Changing a minibinder against a fungal tyrosinase C-terminal domain

The starting design is a 64-residue minibinder that lays its first helix and two strands against a tyrosinase C-terminal domain-containing protein from Agaricomycetes. All structures and outcomes here are computed predictions, untested by experiment.

Target sequence: MTEFIDWTVRIRINKYELDGSFSVLVFLGDIPDDPAEWRSSPNYVGAHRAFVSGGYGDHRGDPDAITEGFVHLNSTIAAKSGLSSFDPKEVVPYLKRELGWRIQKANRSPVDAGDVPSLQIVVIATPMRMNEGEPFPEPCGDPKHHHEITSGRAGGYLE

Starting design: DEEEEKLQYQVALSEMAQAKEDYEEVLKSGIKDGTLTFVYKFKKDGKDVTETKTLPLNKENLKQ

Co-folded model of the target and the binder:
């Protein structure tokens, strides 16, 4: 039996806010100034993609417009941080310094996070356990939200 | 060293946890036949280890 902490970014955003499909890109470290270089950057971790298809209509106030995605951080933390563990005492300060995000429309144009009030990015640490004989690890405790990592930033945790 | 191997093993386990999400999504899509194969690489006792897990895509095939 092996226990570990799975670090993820939870991204919530109104899928209709940007007049078409878009992605929220997540990075650990410096982010290139040129959006064309974002997805090829060694600091790029992954993305939450929002697909907007079909139909015309007024989507204002639609409570089901909020879409949610997760970006897993452990592999990139281990590759880039120099940390010796996934303990929050080590990981939280690292993520406060290095976690960043960008929004990119399907046509590759950037959008400022400050112009997207529905964007909510939260970091979650989930205790996990791998039991012998099981095919996958499973959660072994309640996820902990580390709101301090994104609070006060455009697109970060509010409240 | 031993701390690095432990960390890399935990990364492999994290990737297995992600693979579970992918596996569940494929099952929800209604695919009835086939398998998914997951490959995980890490170091143990100074040696490179590759673990392979192959799971059927039919939920009924998992009822043992």
């Amino acid at each position: 039996m092996t226990e570990f902490i799975d670090w993820t970014v939870r991204i919530r955003i109104n899928k209709y806010e940007l007049d078409g499909s878009f992605s929220v890109l997540v990075f650990l470290g410096d982010i290139p100034d040129d959006p064309a270089e974002w997805r090829s950057s060694p600091n790029y971790v992954g993305a939450h993609r929002a697909f907007v298809s079909g139909g015309y209509g007024d989507h204002r106030g639609d409570p089901d417009a909020i879409t949610e995605g997760f970006v897993h951080l452990n592999s990139t933390i281990a590759a880039k941080s120099g940390l010796s563990s996934f303990d929050p005492k080590e990981v939280v300060p690292y993520l406060k310094r290095e976690l960043g995000w960008r929004i990119q429309k399907a046509n590759r144009s950037p959008v400022d996070a400050g112009d997207v009030p529905s964007l909510q990015i939260v970091v979650i640490a989930t205790p996990m356990r791998m039991n012998e004989g099981e095919p996958f690890p499973e959660p072994c405790g309640d996820p902990k939200h580390h709101h301090e990592i994104t609070s006060g930033r455009a697109g970060g945790y509010l409240e | 060293d031993e701390e690095e191997e432990k960390l890399q093993y935990q990364v492999a386990l994290s990737e297995m946890a992600q693979a579970k999400e992918d596996y569940e999504e494929v099952l929800k899509s209604g695919i009835k036949d086939g398998t998914l194969t997951f490959v995980y690489k890490f170091k143990k006792d100074g040696k490179d280890v590759t673990e392979t897990k192959t799971l059927p895509l039919n939920k009924e095939n998992l009822k043992q």

The binder's helix runs across target Phe86 and Phe4, with hydrogen bonds from Ser14 to target Asn74 and from Glu21 to target His72. Its strands meet a target loop carrying Pro135 and Phe136. Each step is compared with the parent sequence, the best design up to that point.

Step 1 is Leu7Pro + Glu15Arg + Gln18Leu. Leu7 rests on target Ala78 and the Ser84 to Phe86 loop, Glu15 grazes target Ser75, and Gln18 lies against target His72. The predicted effect is strongly negative, with no reliable placement of the binder. Proline lacks a backbone NH and may disturb the helix, though the other changes could contribute.

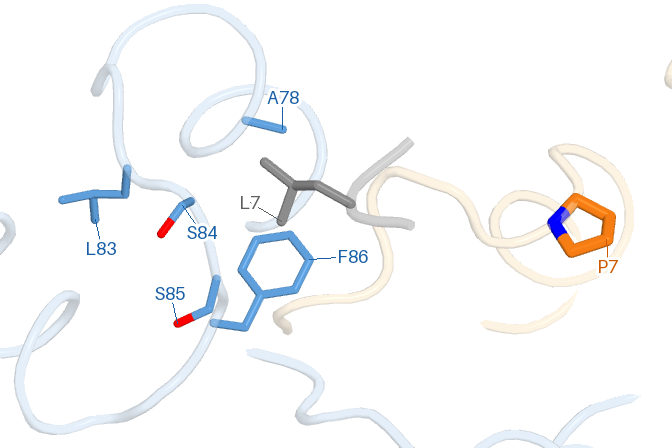
Leu7Pro overlaid on the parent pose near target Ala78 and Phe86, with the old side chain gray, the new one orange and target residues blue. Each close-up shows one of several predicted models, with close polar atoms joined by dashes; the text follows the consensus of the predictions, so the two can differ.

Step 2 is Leu7Phe + Asp22Tyr + Phe42Tyr + Asn58Asp. Only Leu7 has steady target contacts, those just described. The predicted effect is positive, and this becomes the parent sequence. Phe7 keeps leucine's contacts and adds target Leu83, Gln10 gains a hydrogen bond to the backbone of target Glu3, and Val11 moves from target Ser75 to Ala78. The larger ring probably fills this patch better, although the three changes away from the interface may also matter.

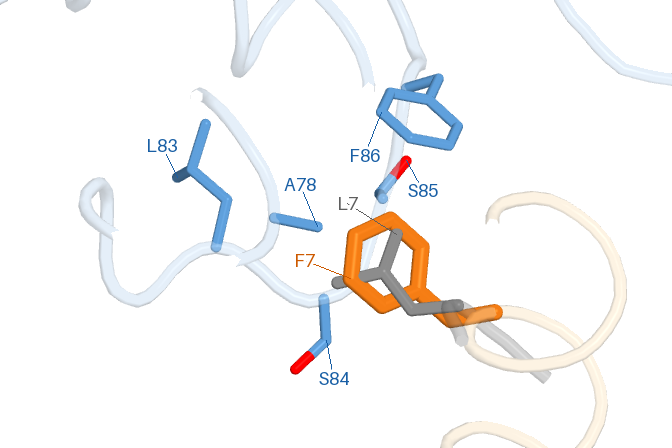
Leu7Phe beside target Ala78, Leu83 and Phe86.

Step 3 tries Gln10Leu + Glu15Asp + Leu55Val. Besides its hydrogen bond, Gln10 touches target Phe4 and Phe86. Glu15 skims target Ser75, and Leu55 covers target Pro135 and Phe136. A large negative effect is predicted, and the docking becomes uncertain. Aspartate favors helices less than glutamate, and valine may fall short of the target loop.

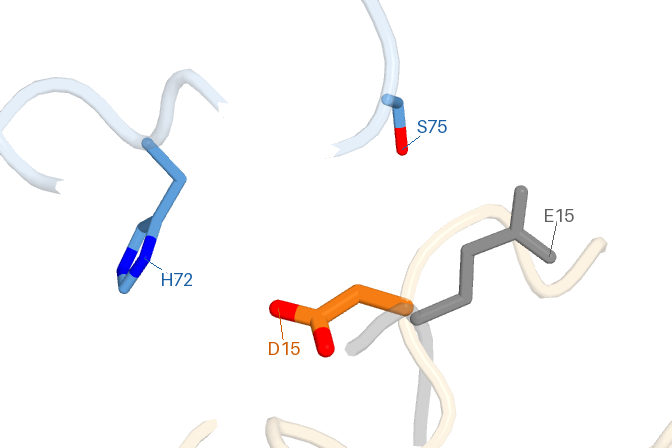
Glu15Asp overlaid on the parent pose near target His72 and Ser75.

Step 4 combines Gln10Ala + Glu15Asp + Glu21Met + Phe38Tyr. Gln10 and Glu15 sit as before, Glu21 bonds to target His72, and Phe38 meets target Phe136. The prediction is sharply negative, without a dependable pose. Alanine offers little to the target's aromatic rings, and methionine is a poor substitute for glutamate's hydrogen bond, so several losses may add up.

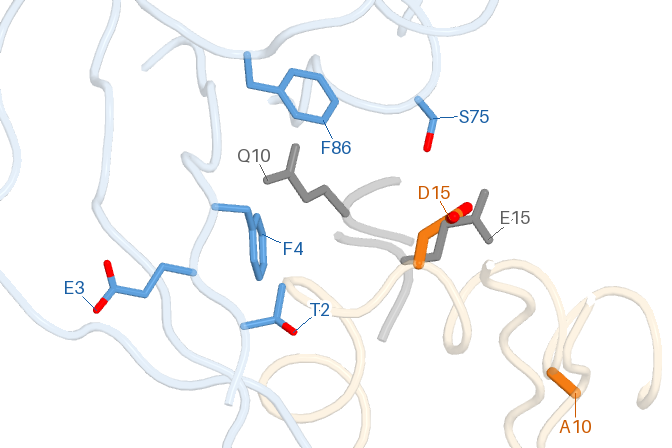
Gln10Ala + Glu15Asp overlaid on the parent pose near target Phe4, Ser75 and Phe86.

In step 5, Ser14Lys + Glu15Ser + Tyr23His alters the residues beside target Asn74, Ser75 and Phe136, respectively. The predicted effect is heavily negative, and no clear binding position emerges. Lysine may be too long where serine bonds to target Asn74, and histidine offers less nonpolar surface than tyrosine.

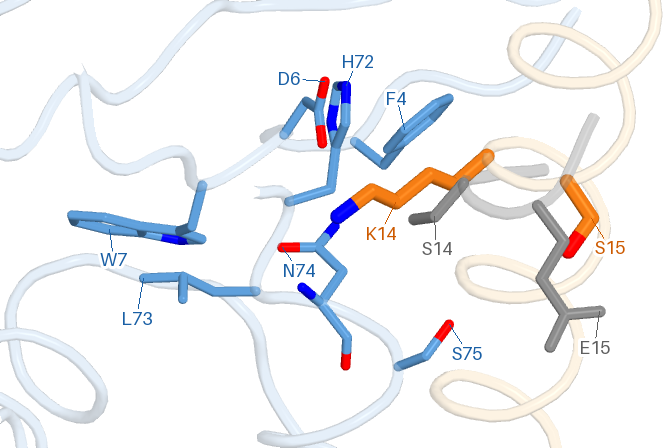
Ser14Lys + Glu15Ser overlaid on the parent pose near target His72, Asn74 and Ser75.

Step 6 is Gln10Leu + Lys44Met + Lys53Arg. Gln10 contacts target Glu3, Phe4 and Phe86, Lys44 has no steady partner, and Lys53 leans on target Pro135. The predicted effect is about neutral, so the parent sequence stays. Leu10 keeps both aromatic contacts without the hydrogen bond, while Arg53 adds a bond to the backbone of target Pro135. Leucine is thus tolerated at position 10, which points toward Glu15Asp or Leu55Val in step 3.

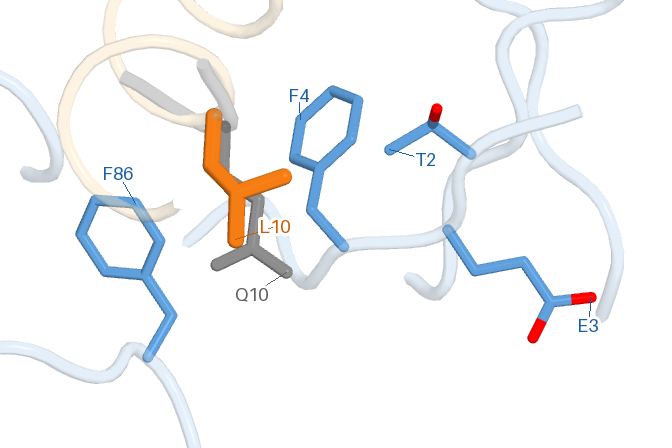
Gln10Leu beside target Glu3, Phe4 and Phe86.

Step 7 makes Gln10Glu + Val11Ala + Tyr23Glu + Leu55Ile. Gln10 and Val11 share target Phe86, with Val11 also on target Ala78, while Tyr23 and Leu55 share target Phe136. The effect is predicted to be very negative, leaving the placement unresolved. Putting charges beside aromatic rings while trimming Val11 plausibly weakens both nonpolar patches.

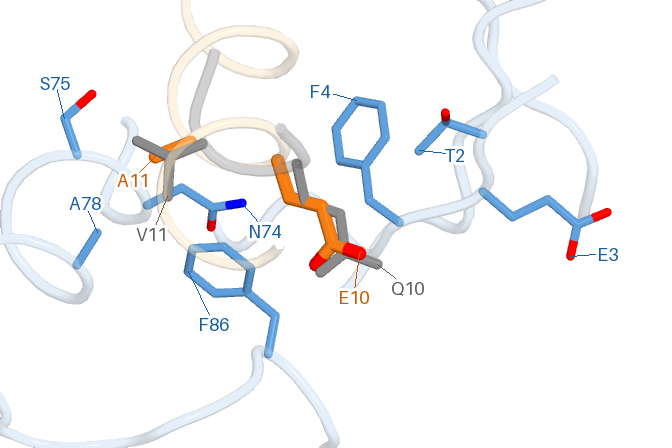
Gln10Glu + Val11Ala beside target Phe4, Ala78 and Phe86.

Step 8 brings Met16Val + Gln18Ser + Tyr23Leu. Met16 touches target Met130 and Pro137, Gln18 target His72, and Tyr23 target Phe136. The computed effect is steeply negative, with no trustworthy pose. All three replacements are shorter and may no longer reach their partners.

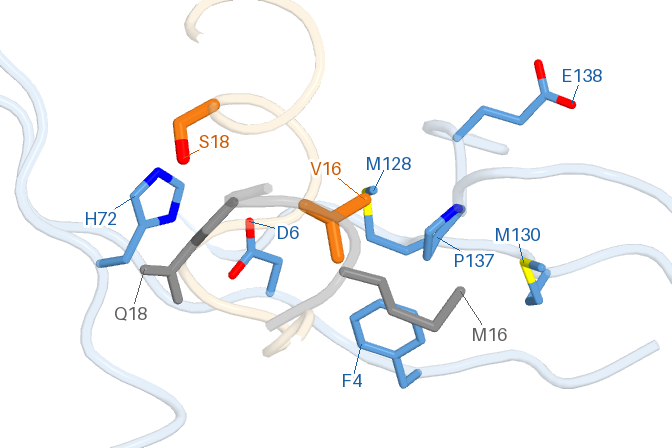
Met16Val + Gln18Ser overlaid on the parent pose near target His72, Met130 and Pro137.

Step 9 is Leu13Lys + Lys20Ala + Lys53Gln. Leu13 spans target Thr2, Phe4, Met130 and Pro137, while Lys20 and Lys53 touch target Phe136 and Pro135, respectively. The predicted effect is essentially nil, and the parent sequence is kept. Lys13 retains only target Phe4, Ala20 still meets target Phe136, and Gln53 bonds to the backbone of target Pro135. Tyr9 leaves target Thr2, and Ser14 gains target Phe4. The gains may offset the losses, or these positions may simply be forgiving.

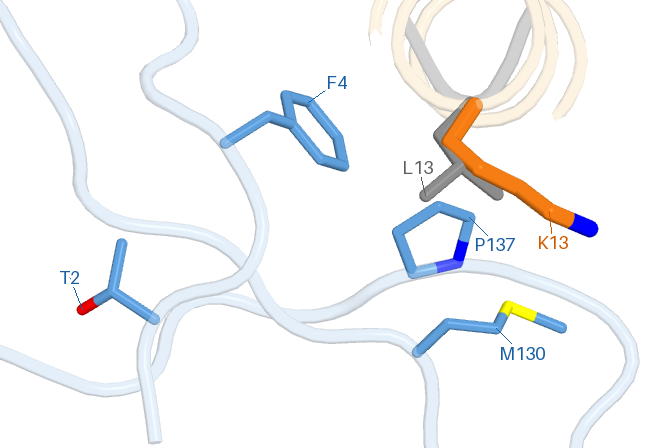
Leu13Lys beside target Thr2, Phe4, Met130 and Pro137.

Step 10 tries Phe7Ile + Gln10Asn + Lys41Thr + Val49Gln. Phe7 and Gln10 both sit on target Phe86 and nearby residues, while the other two lack steady contacts. The prediction is markedly negative. The binder shifts: Ile7 and Asn10 make no lasting contact, Val11 loses its hold, and Leu13 slides onto target Phe86. The smaller side chains probably cannot anchor this end of the helix.

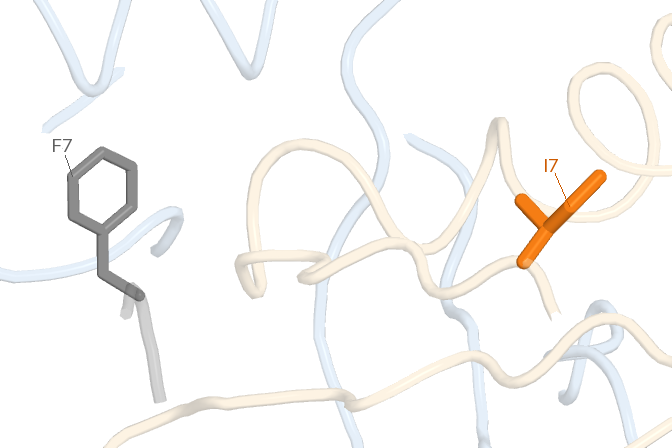
Phe7Ile with the old binder overlaid on the new pose, and no target residue near enough to draw.

Step 11 is Gln10Leu + Ala17Ile + Lys53Val. Gln10 contacts target Glu3, Phe4 and Phe86, Ala17 only brushes target Met128 and Pro137, and Lys53 rests on target Pro135. A positive effect is predicted, making this the new parent sequence. Ile17 reaches target Phe4, Asp6, Met128 and Pro137. Leu10 and Val53 keep the nonpolar contacts, and Met16 trades target Pro137 for Phe136. Filling the space left by alanine is a likely explanation, though that change is not tested alone.

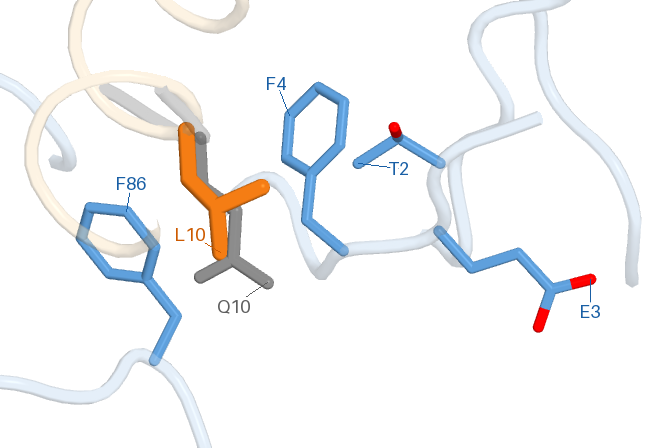
Gln10Leu beside target Thr2, Phe4 and Phe86.

Step 12 makes Glu15Ser + Ile17Met + Ala19Ile. Ile17 sits as just described, while Glu15 and Ala19 lightly touch target Ser75 and Phe136, respectively. The predicted effect is strongly negative. Met17 loses target Phe4 and Asp6, and Ser15 has no steady contact. Ile19 meets target Phe136 as Phe38 loses it, and Met16 regains target Pro137. Methionine may fit less snugly than branched isoleucine, and Ile19 may crowd the loop.

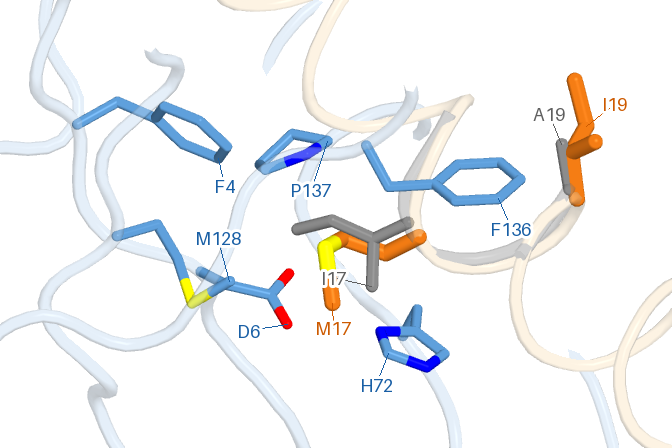
Ile17Met + Ala19Ile near target Phe4, Met128, Phe136 and Pro137.

Step 13 combines Ser14Arg + Ile17Val + Tyr40Gln + Val53Leu. Ser14 bonds to target Asn74, Ile17 lies between target Phe4 and Pro137, Tyr40 grazes target Met130, and Val53 touches target Pro135. The outcome is a large negative predicted effect, with no settled pose. Arginine may not fit in serine's place, and valine would fill less space than isoleucine.

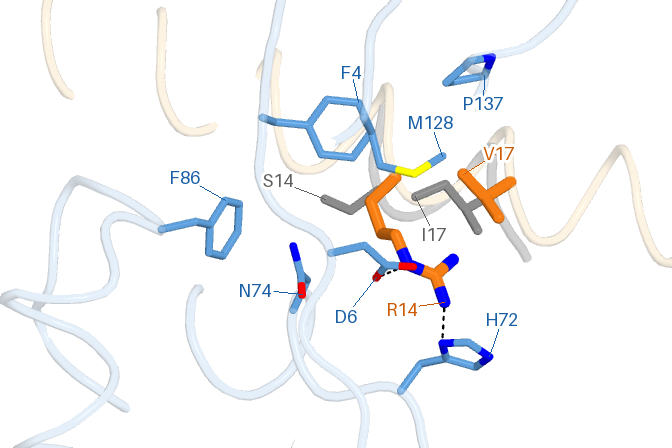
Ser14Arg + Ile17Val near target Phe4, Asn74 and Met128.

Step 14 is Ser14Phe + Gln18Lys + Glu21Arg. Ser14 faces target Asn74, and the other two contact target His72. The prediction is decidedly negative, and the binder cannot be placed reliably. Phenylalanine cannot make serine's hydrogen bond, and two positive charges may suit the histidine poorly.

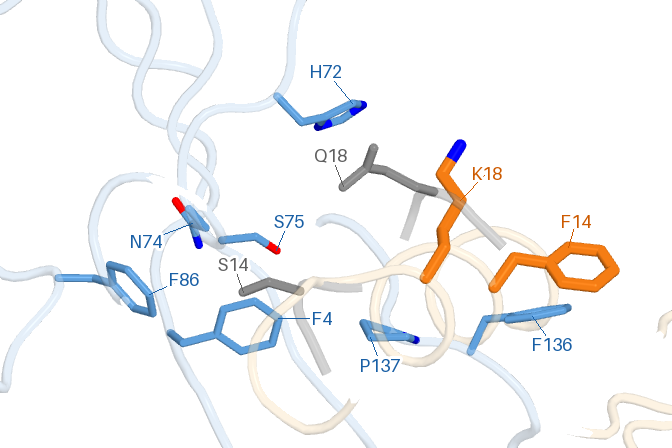
Ser14Phe + Gln18Lys overlaid on the parent pose near target His72 and Asn74.

Step 15 tries Ser14Asp + Glu21Asp + Tyr23Phe + Phe38Tyr. The first two residues bond to target Asn74 and His72, and the others touch target Phe136. The computed effect is very negative, with the docking left in doubt. Even modest changes in length or charge could misalign the hydrogen bonds, though the altered hydroxyls on the rings may also count.

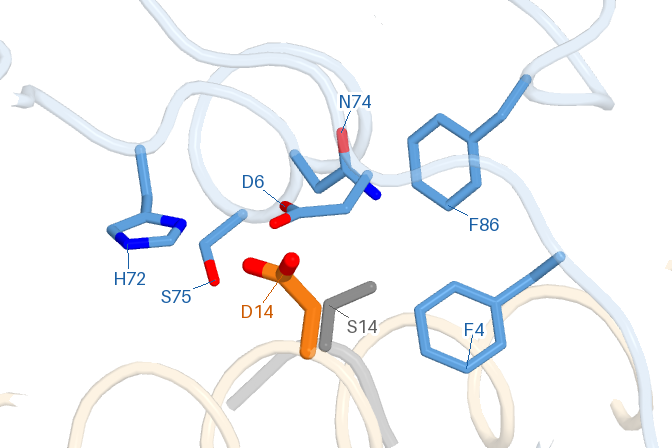
Ser14Asp beside target Asp6, His72 and Asn74.

Step 16 is Phe7Leu + Ile17Glu + Lys20Glu + Phe38Ile. Phe7 covers the patch around target Phe86, Ile17 reaches target Asp6 and its nonpolar neighbors, and Lys20 and Phe38 meet target Phe136. A severe negative effect is predicted, without a credible pose. Leu7 allows docking in the starting design, so a likelier cause is burying Glu17 beside acidic target Asp6.

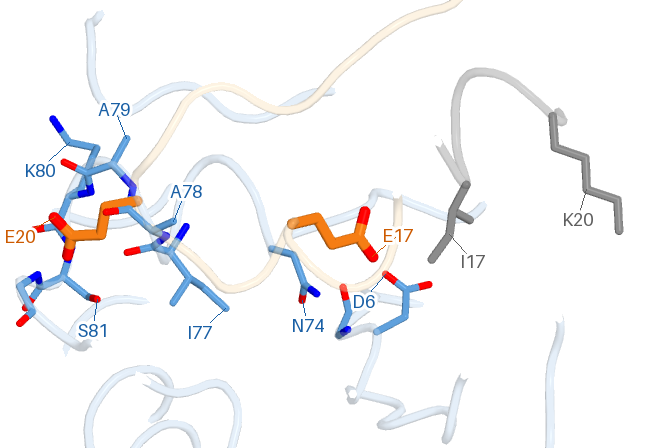
Ile17Glu + Lys20Glu overlaid on the parent pose, with target residues including Asp6, Trp7 and Asn74.

The best design comes from step 11 and carries Leu7Phe + Gln10Leu + Ala17Ile + Asp22Tyr + Phe42Tyr + Lys53Val + Asn58Asp. It is predicted to be far better than the start, with a confidently modelled interface.

Final design: DEEEEKFQYLVALSEMIQAKEYYEEVLKSGIKDGTLTFVYKYKKDGKDVTETVTLPLDKENLKQ

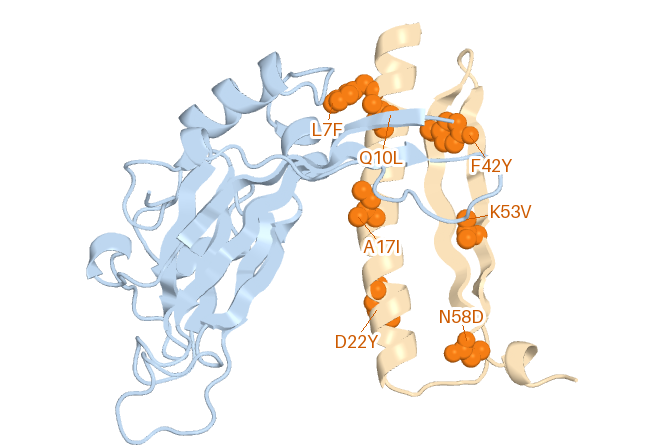
The final complex, with the target pale blue, the binder pale orange and side chains that differ from the start as orange spheres.

For this target, the predictions favor a helix with well-fitted nonpolar side chains: an aromatic ring at position 7 by target Leu83 and Phe86, leucine or glutamine at 10, valine at 11, and isoleucine at 17 between target Phe4 and Met128. They favor keeping small Ser14 for target Asn74, Gln18 and Glu21 for target His72, and Met16, Tyr23, Phe38 and Leu55 around target Phe136. Positions 13, 20 and 53 appear more permissive. They disfavor proline in the helix, bulk or charge at 14, and an acid at 17. Every variant that replaces Glu15 also fares poorly, which its slight contact does not explain. Because changes always come in groups, each of these preferences remains an inference.